Student: I'd like to start with the surface that the binder covers. The target is a flavodoxin domain-containing protein: MSVLVTYATCHGSTRSIAERIATRLAECGLRVDLLDVADAAHVERYDAVVAGSAIHNGDWLPDGAEFLHRHALLLATRPLWLFSVGMAPAGRGRRGRWFAAHTRVPHAVDADAELLNMRDLHSFAGVLEPAHITPRIRPFMWLFGGRFGDFRNWPEVDAWADGIGEALAAERVPQRPHPGRAAS
The starting minibinder has 67 residues: SEILRYIIEILSKSLPEMNLDSVNELYDIFTKYVKFLDGQGKLKEDDKKAVKEFKFKMRDRIRELIQ

Co-folded model of the target and the binder:
């Protein structure tokens, strides 16, 4: 069974999360290709897809949005997992879950959502930098326990990827005799 | 709208003869047209249902083509 893990990123945190997911899926015995969305031209060659993007201004990056729309009909025929990497306050605590519950579905995902048969859309915390927050609201962050830093939760990433691997194993149908793959 | 329903009817009859690239192009054009109608306030609830059903027909055609 072949899986495409693809991502749109401006910097390394989204790529690092995608790399970790691809590694965990490969450890589950899946054949995994990890590609930037710009290089993911032949989606039809994969049995399942995991796609993600960094969040900017509340939405996926343009390249990520374009990938979803361009391949929407094909992605609708595949098991699909989506993820976002944002600046949301870190952790698995109640505050993190509250923010995730109140975060809007990215427009890039929502635009084709009725067609896309996504299994899950998960939000991962990335890096929260002072430049991402206006100086005027920084004192209020102190009052509500806000912090800057690297908030990537690798156990959360691993658990999510392992869940994908288990779901794909449970969906074991006779493998395609010759799954398509771009060698590059 | 009556025009949208007629367009869907015609396209549904043509869909079985379309190749992969043509179906993907149709999806892009069709969704842009629907978005335009929605922005004009011309997309009723019955229209939305028909649009959704046609999107699934295009998906099913893709599924046939990649078998």
């Amino acid at each position: 069974m072949s899986v495409l893990v693809t991502y749109a990123t401006c910097h390394g945190s989204t790529r690092s999360i995608a790399e970790r997911i691809a590694t965990r899926l490969a450890e589950c015995g899946l054949r995994v290709d990890l590609l930037d969305v710009a290089d993911a031209a032949h989606v039809e060659r994969y049995d399942a897809v995991v796609a993600g993007s960094a969040i900017h201004n509340g939405d996926w990056l343009p390249d990520g949005a374009e990938f979803l729309h361009r391949h929407a009909l094909l992605l609708a025929t595949r098991p699909l997992w989506l993820f976002s990497v944002g600046m949301a306050p870190a952790g698995r605590g109640r505050r993190g879950r509250w923010f995730a519950a109140h975060t809007r579905v990215p427009h890039a995902v929502d635009a084709d959502a009725e067609l896309l048969n996504m299994r899950d859309l998960h939000s991962f915390a990335g890096v929260l930098e002072p430049a991402h927050i206006t100086p005027r609201i920084r004192p209020f962050m102190w009052l509500f326990g806000g912090r800057f830093g690297d908030f990537r939760n690798w156990p959360e990433v691993d658990a999510w990827a392992d869940g994908i691997g288990e779901a794909l194993a449970a969906e074991r149908v006779p493998q395609r005799p010759h799954p398509g793959r771009a060698a590059s | 709208s009556e025009i949208l329903r007629y367009i869907i009817e015609i396209l549904s009859k043509s869909l079985p003869e379309m190749n992969l690239d043509s179906v993907n192009e149709l999806y892009d054009i069709f969704t842009k047209y629907v978005k335009f109608l929605d922005g004009q306030g011309k997309l009723k609830e019955d229209d939305k249902k028909a649009v959704k059903e046609f999107k699934f027909k295009m998906r099913d055609r893709i599924r046939e083509l990649i078998q």
What does that patch look like?

Tutor: It is mostly helical. The target's Ala72, Leu73, Leu74, Ala76 and Leu115 give it a greasy middle, while His69, Asp112 and Glu114 add polar and charged spots. The binder meets it with its second and third helices. Remember that structures and binding effects here are all computed, not measured, so any of them may be wrong.

Student: First, a mutant with two changes, Asp28Glu and Lys55Arg. Asp28, on helix 2, hydrogen-bonds to the target's His69; Lys55, on helix 3, forms a salt bridge with the target's Glu114. Is this mutant predicted to hold on to the target more tightly?

Tutor: Seemingly not; its predicted grip loosens greatly, so the parent stays as it was. The model no longer places the complex with confidence, so there are no new contacts to trust. Both changes preserve charge, so charge alone doesn't explain the loss, and the pair can't be separated.

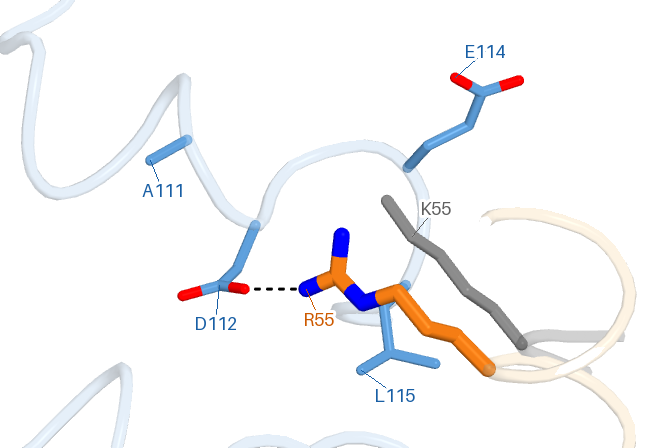
Close-up of Lys55Arg, old side chain gray and new one orange, with the target's Ala111, Asp112, Glu114 and Leu115 in blue. Here and below, any dashes link polar atoms that lie close in one sampled model; the text follows the consensus of the predictions, so the two can differ.

Student: Next, Tyr27Ala alone. Tyr27, on helix 2, lies against the target's His69, Ala72, Leu73 and Leu115, and hydrogen-bonds to Asp112. Relative to the parent, would this be expected to raise or lower binding?

Tutor: The prediction is that it lowers it, and by a lot. The parent is kept. Again the predicted pose is too uncertain to read. Alanine has neither the ring nor the hydroxyl, so losing both the broad contact and the hydrogen bond probably accounts for the drop.

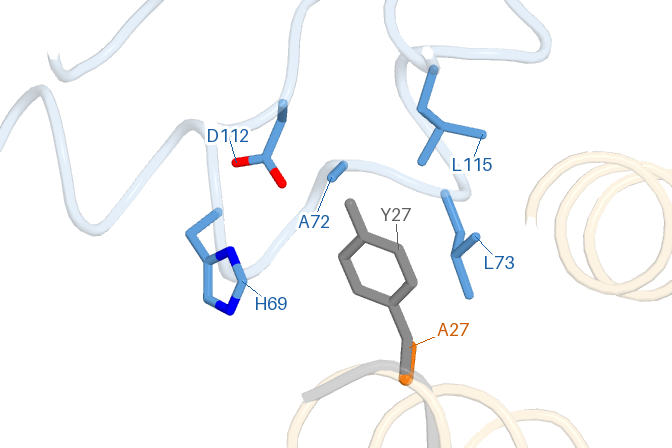
Close-up of Tyr27Ala, the mutant laid onto the parent's pose, with the target's His69, Ala72, Leu73, Asp112 and Leu115.

Student: Now Ile62Val. Ile62 is on helix 3 and touches the target's Leu73 and Leu74. Is the change predicted to render the binder less effective?

Tutor: No, more effective, according to the prediction. Val62 is carried forward into the new parent. It touches the same two leucines, and Tyr27 now also rests against the target's Asp112. Perhaps the slightly smaller side chain suits this spot better, though the contacts hardly show why.

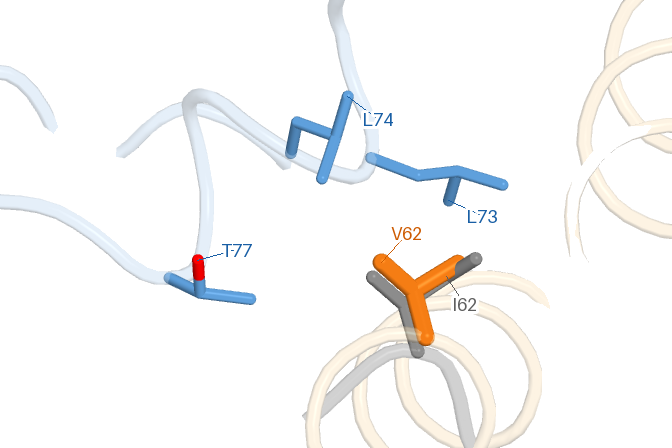
Close-up of Ile62Val beside the target's Leu73, Leu74 and Thr77.

Student: Then Tyr27Leu with Phe56Trp. Tyr27 has the contacts we discussed, now including the one with Asp112, and Phe56, on helix 3, sits against the target's Leu115. In what direction, if any, would this pair be expected to move binding?

Tutor: Downward, and far, by the model's estimate; the parent is unchanged. No reliable pose comes back. Leucine is greasy but can't make tyrosine's hydrogen bond, a plausible part of the problem. Phe56Trp can't be judged from this pair.

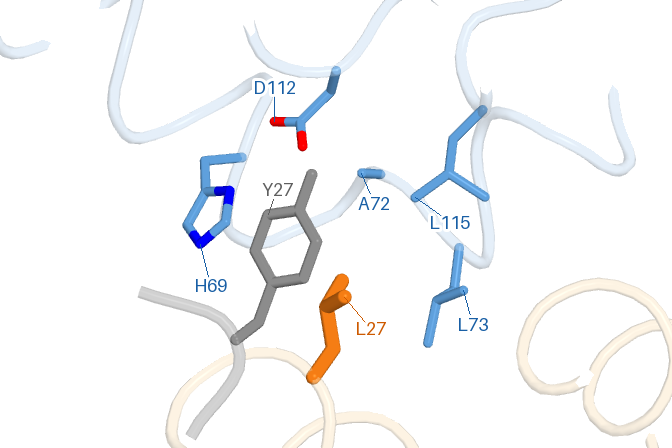
Close-up of Tyr27Leu near the target's His69, Ala72, Leu73, Asp112 and Leu115.

Student: Next come Thr31Arg and Arg59Gln. Thr31, on helix 2, only grazes the target's His69; Arg59, on helix 3, lies along Ala76. Does this mutant retain, exceed or fall short of the parent's predicted binding?

Tutor: It is predicted to fall far short, so neither change is kept. That happens despite new contacts: Arg31 forms a salt bridge with the target's Glu66, and Gln59 touches Ala76 and Leu115 and hydrogen-bonds to Leu115's backbone. But Arg31 also sits near the target's Arg70, and both Tyr27 and Asp28 lose their hold on His69. The like charges and lost His69 contacts may outweigh the gains.

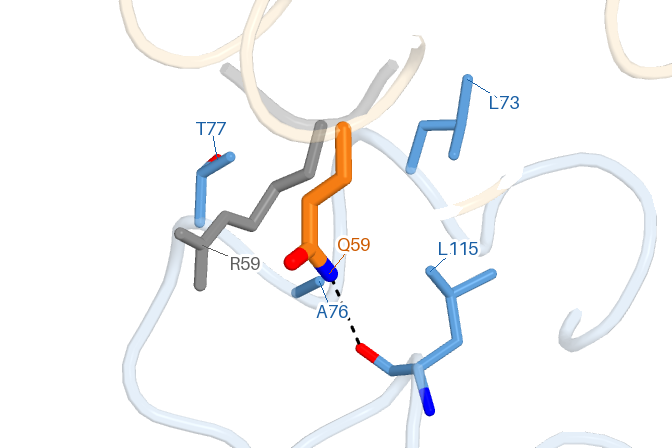
Close-up of Arg59Gln with the target's Leu73, Ala76, Thr77 and Leu115.

Student: What about Asp28His plus Phe56Lys? In the parent, Asp28 hydrogen-bonds to the target's His69 and Phe56 covers Leu115. Does the mutant retain less predicted affinity?

Tutor: Yes, much less, as predicted, and the parent stands. His28 leans on the target's His69 and Arg70 without the hydrogen bond, while Lys56 makes no lasting contact. A charged lysine is likely a poor substitute for a greasy ring beside Leu115, but the two changes' shares are unknown.

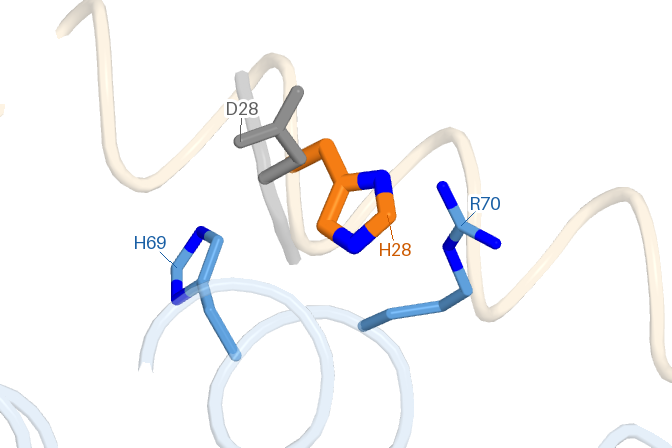
Close-up of Asp28His with the target's His69 and Arg70.

Student: Now Asn24Thr with Val62Tyr. Asn24, on helix 2, brushes the target's Arg70 and Leu73; Val62 touches Leu73 and Leu74. Is this one predicted to hold on more tightly?

Tutor: Seemingly not; the predicted grip loosens, and the parent remains. Thr24 still only brushes the same residues. Tyr62 reaches Thr77 as well as the two leucines, and Lys32 and Lys52 gain salt bridges with the target's Glu66 and Glu114. Yet Tyr27 and Asp28 lose His69, and Met58 loses Leu73. The bulkier ring at 62 may disturb its neighbours.

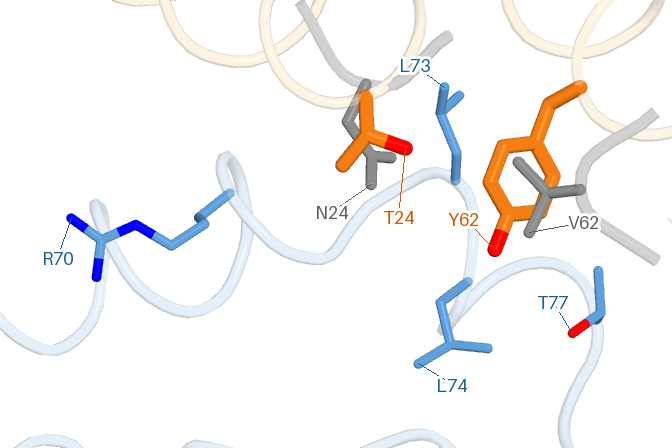
Close-up of Val62Tyr and Asn24Thr with the target's Arg70, Leu73, Leu74 and Thr77.

Student: Next, Val23Ile and Val62Ile together. Val23, on helix 2, just reaches the target's Leu73, and Val62 has its two leucines. Would that be expected to raise or lower binding relative to the parent?

Tutor: The model expects it to lower it. Both valines stay in the parent. The contacts at 23 and 62 look the same as before, and Thr31 even gains contact and a hydrogen bond with His69, so the contacts don't explain the loss. It does agree with the earlier gain from isoleucine to valine at 62, though Val23Ile may contribute.

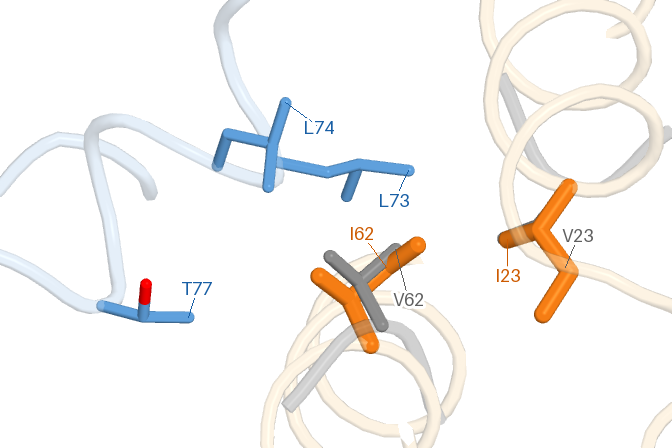
Close-up of Val62Ile and Val23Ile with the target's Leu73, Leu74 and Thr77.

Student: Tyr27Met with Arg63His, then. In the parent, Tyr27 has its broad contact and its bond to Asp112; Arg63, on helix 3, lies against the target's Thr77. Is this predicted to render the binder less effective?

Tutor: Yes, far less effective in the prediction, so the parent doesn't change. The pose can't be trusted. Methionine is greasy and flexible but lacks the aromatic ring and hydroxyl, which may matter here. The effect of Arg63His stays hidden.

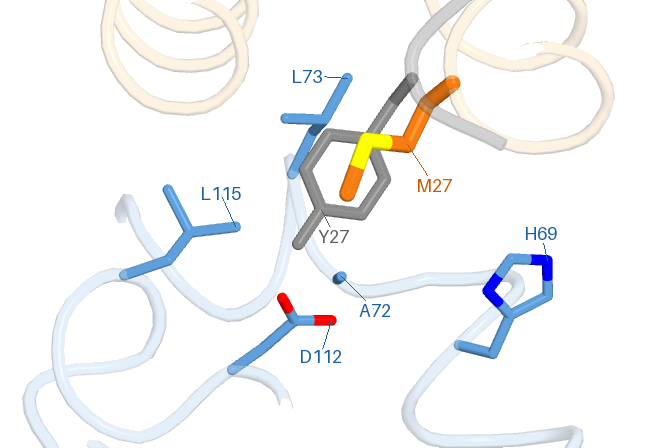
Close-up of Tyr27Met with the target's His69, Ala72, Leu73, Asp112 and Leu115.

Student: Now Phe56Trp and Arg59Val. Phe56 rests on the target's Leu115, and Arg59 on Ala76. In what direction would binding be expected to move?

Tutor: Upward, by prediction, and both changes enter the new parent. Trp56 covers Ala76 as well as Leu115, while Val59 touches Leu73, Ala76 and Leu115. More nonpolar surface against a greasy patch is a likely reason, but the pair doesn't reveal which change matters more.

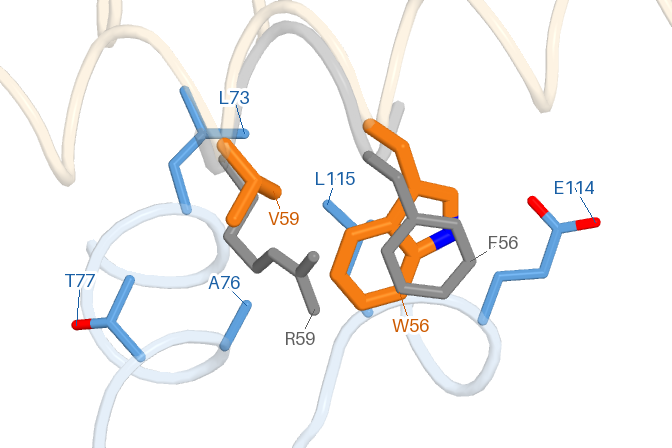
Close-up of Arg59Val and Phe56Trp with the target's Leu73, Ala76, Thr77, Glu114 and Leu115.

Student: Next, Tyr27Leu returns, this time with Met58Trp. Tyr27's contacts are as before, and Met58, on helix 3, touches the target's Leu73. Does the mutant retain, exceed or fall short of the parent's predicted binding?

Tutor: It falls far short, the model suggests, and the parent is kept. No dependable pose emerges. The loss of tyrosine's hydrogen bond is again a reasonable suspect, but Met58Trp could be harmful too.

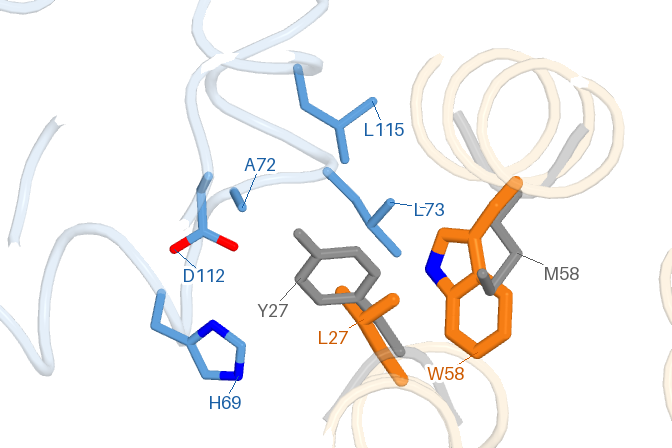
Close-up of Tyr27Leu and Met58Trp, the mutant laid onto the parent's pose, with the target's His69, Ala72, Leu73, Asp112 and Leu115.

Student: Then Val23Ile with Asp28Lys. Val23 skims the target's Leu73, and Asp28 hydrogen-bonds to His69. Does this mutant retain less predicted affinity?

Tutor: Yes, it is expected to retain less, and the parent stays. Ile23 still skims Leu73, but Lys28 merely grazes His69. Thr31 picks up contact and a hydrogen bond there, apparently without making up the difference. Swapping an acid for a base at 28 probably hurts, though Val23Ile came along with it.

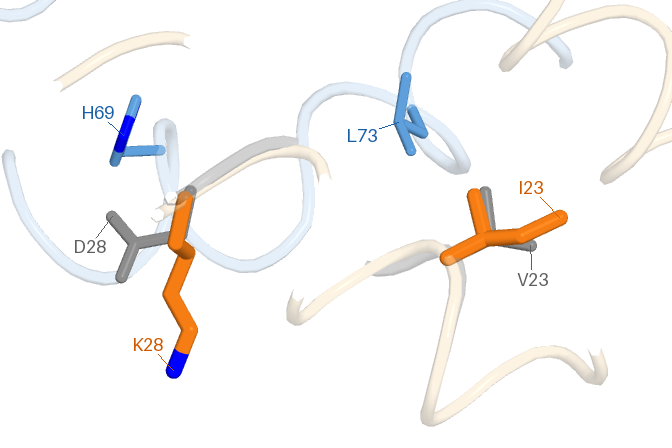
Close-up of Asp28Lys and Val23Ile with the target's His69 and Leu73.

Student: Asn24Tyr on its own: Asn24 only brushes the target's Arg70 and Leu73. Is the mutant predicted to hold on more tightly?

Tutor: Seemingly not; its predicted grip stays similar, so Asn24 remains in the parent. Tyr24 does settle more firmly against Leu73. Perhaps that contact is too small to add much by itself.

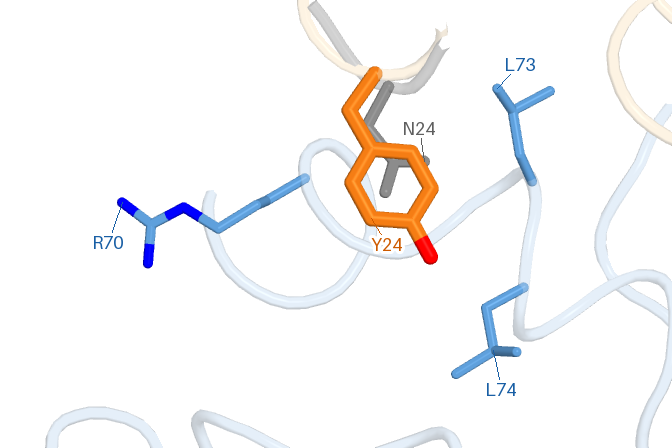
Close-up of Asn24Tyr with the target's Arg70, Leu73 and Leu74.

Student: What about Val23Thr and Lys52Leu? Val23 skims the target's Leu73; Lys52, on helix 3, lies against Glu114. Would this be expected to raise or lower binding?

Tutor: Neither; the prediction leaves binding about unchanged, and the parent is retained. Thr23 still skims Leu73, Leu52 still touches Glu114, and Thr31 gains contact with His69. With so little altered, these two positions probably contribute modestly.

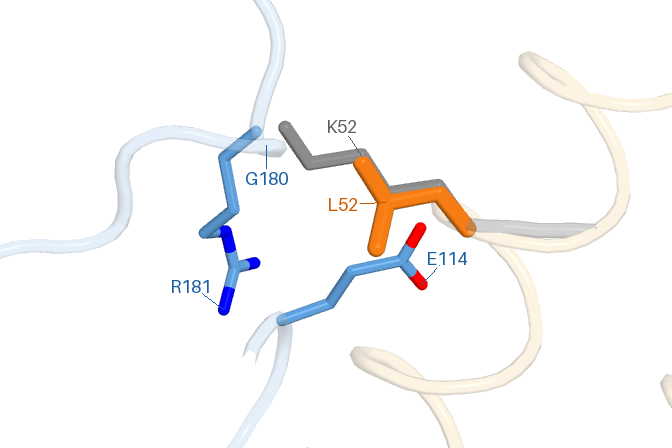
Close-up of Lys52Leu, the old binder laid onto the new pose, with the target's Glu114, Gly180 and Arg181.

Student: Now Val59Ile with Arg63Tyr. Val59 touches the target's Leu73, Ala76 and Leu115, and Arg63 touches Thr77. Is the pair predicted to render the binder less effective?

Tutor: Yes, far less effective as predicted; the parent keeps Val59 and Arg63. The pose is lost, so contacts can't explain it. The changed side-chain shapes may be hard to fit, but either change could be responsible.

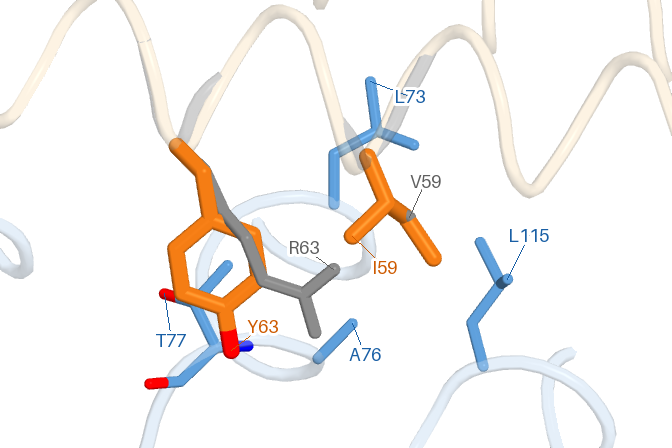
Close-up of Val59Ile and Arg63Tyr, the mutant laid onto the parent's pose, with the target's Leu73, Ala76, Thr77 and Leu115.

Student: Next, Tyr27Phe and Asp28Glu. Tyr27 has its greasy contacts and the hydrogen bond to the target's Asp112; Asp28 bonds to His69. In what direction would binding be expected to move?

Tutor: Downward, by prediction, so the parent is unchanged. Phe27 keeps His69, Ala72, Leu73 and Leu115 but loses Asp112. Glu28 still hydrogen-bonds to His69, Thr31 gains contact there, and Val59 loses Leu115. The missing hydroxyl at 27 is the likeliest cause, though Asp28Glu isn't cleared.

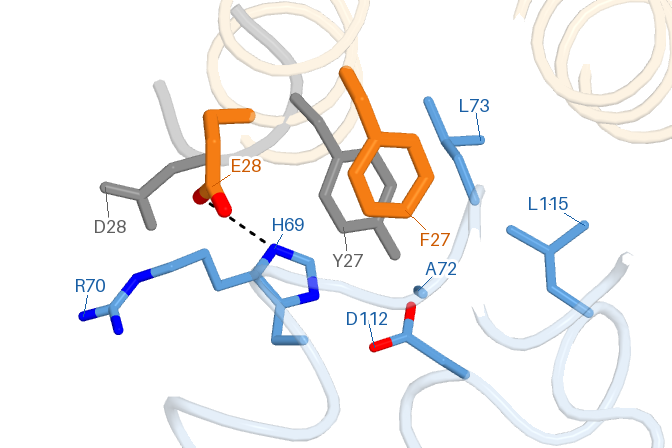
Close-up of Tyr27Phe and Asp28Glu with the target's His69, Arg70, Ala72, Leu73, Asp112 and Leu115.

Student: And Asn24Tyr again, now with Ile66Thr? Asn24 brushes Arg70 and Leu73 on the target, while Ile66, on helix 3, sits against Leu74. Does this mutant retain, exceed or fall short of the parent's predicted binding?

Tutor: It is predicted to exceed it, and both changes are adopted. Tyr24 rests on Leu73, Thr66 touches Glu44 as well as Leu74, and Thr31 gains His69. Threonine's polarity may suit the spot beside acidic Glu44. Since Asn24Tyr alone made little difference, Thr66 seems to matter, either directly or in combination; it wasn't tried alone.

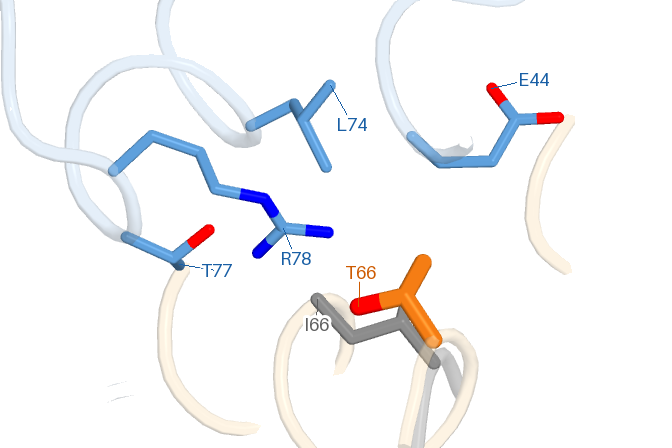
Close-up of Ile66Thr with the target's Glu44, Leu74, Thr77 and Arg78.

Student: So which design ends up best overall?

Tutor: This last one, carrying Asn24Tyr, Phe56Trp, Arg59Val, Ile62Val and Ile66Thr. It is predicted to bind far better than the starting design: SEILRYIIEILSKSLPEMNLDSVYELYDIFTKYVKFLDGQGKLKEDDKKAVKEFKWKMVDRVRELTQ

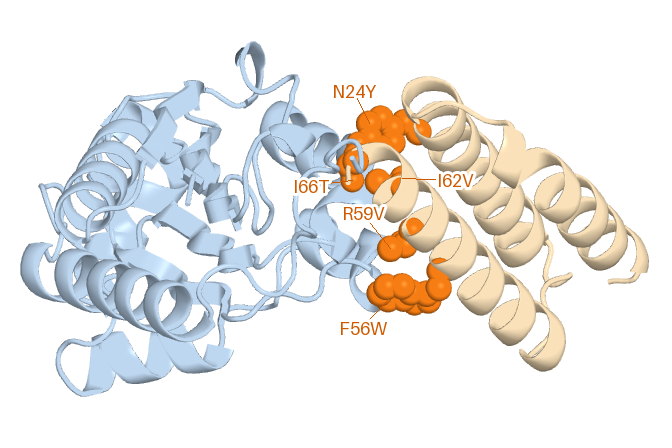
The whole final complex, target pale blue and binder pale orange, with the side chains that differ from the start as orange spheres.

Student: What does this target want from a binder, then?

Tutor: The predictions favor a tyrosine at 27 above all. Alanine alone is strongly disfavored there, and mutants with leucine, methionine or phenylalanine are also predicted to do worse, though those came with partners. The position seems to need both an aromatic ring against the greasy patch and a hydroxyl near the target's Asp112.

At 28, they favor keeping aspartate facing His69. Glutamate, histidine and lysine all appear in mutants predicted to be weaker, but never alone, so that advice is tentative.

On helix 3, they favor nonpolar side chains of the right size against Leu73, Leu74, Ala76 and Leu115. Valine at 62 has the clearest support; the mutants with isoleucine or tyrosine there are predicted to fare worse. Tryptophan at 56 and valine at 59 are favored as a pair, and lysine at 56 looks unwise. At the end of that helix, threonine at 66 looks useful alongside Tyr24.

Keeping Lys55 opposite Glu114, Met58 against Leu73 and Arg63 beside Thr77 is favored with less certainty, since their replacements were tested only in pairs. Positions 23 and 52 seem more forgiving, although isoleucine at 23 appears only in mutants predicted to be weaker. Finally, be wary of adding a positive charge at 31, near Arg70, and of counting contacts: several mutants gain some and are still predicted to bind worse.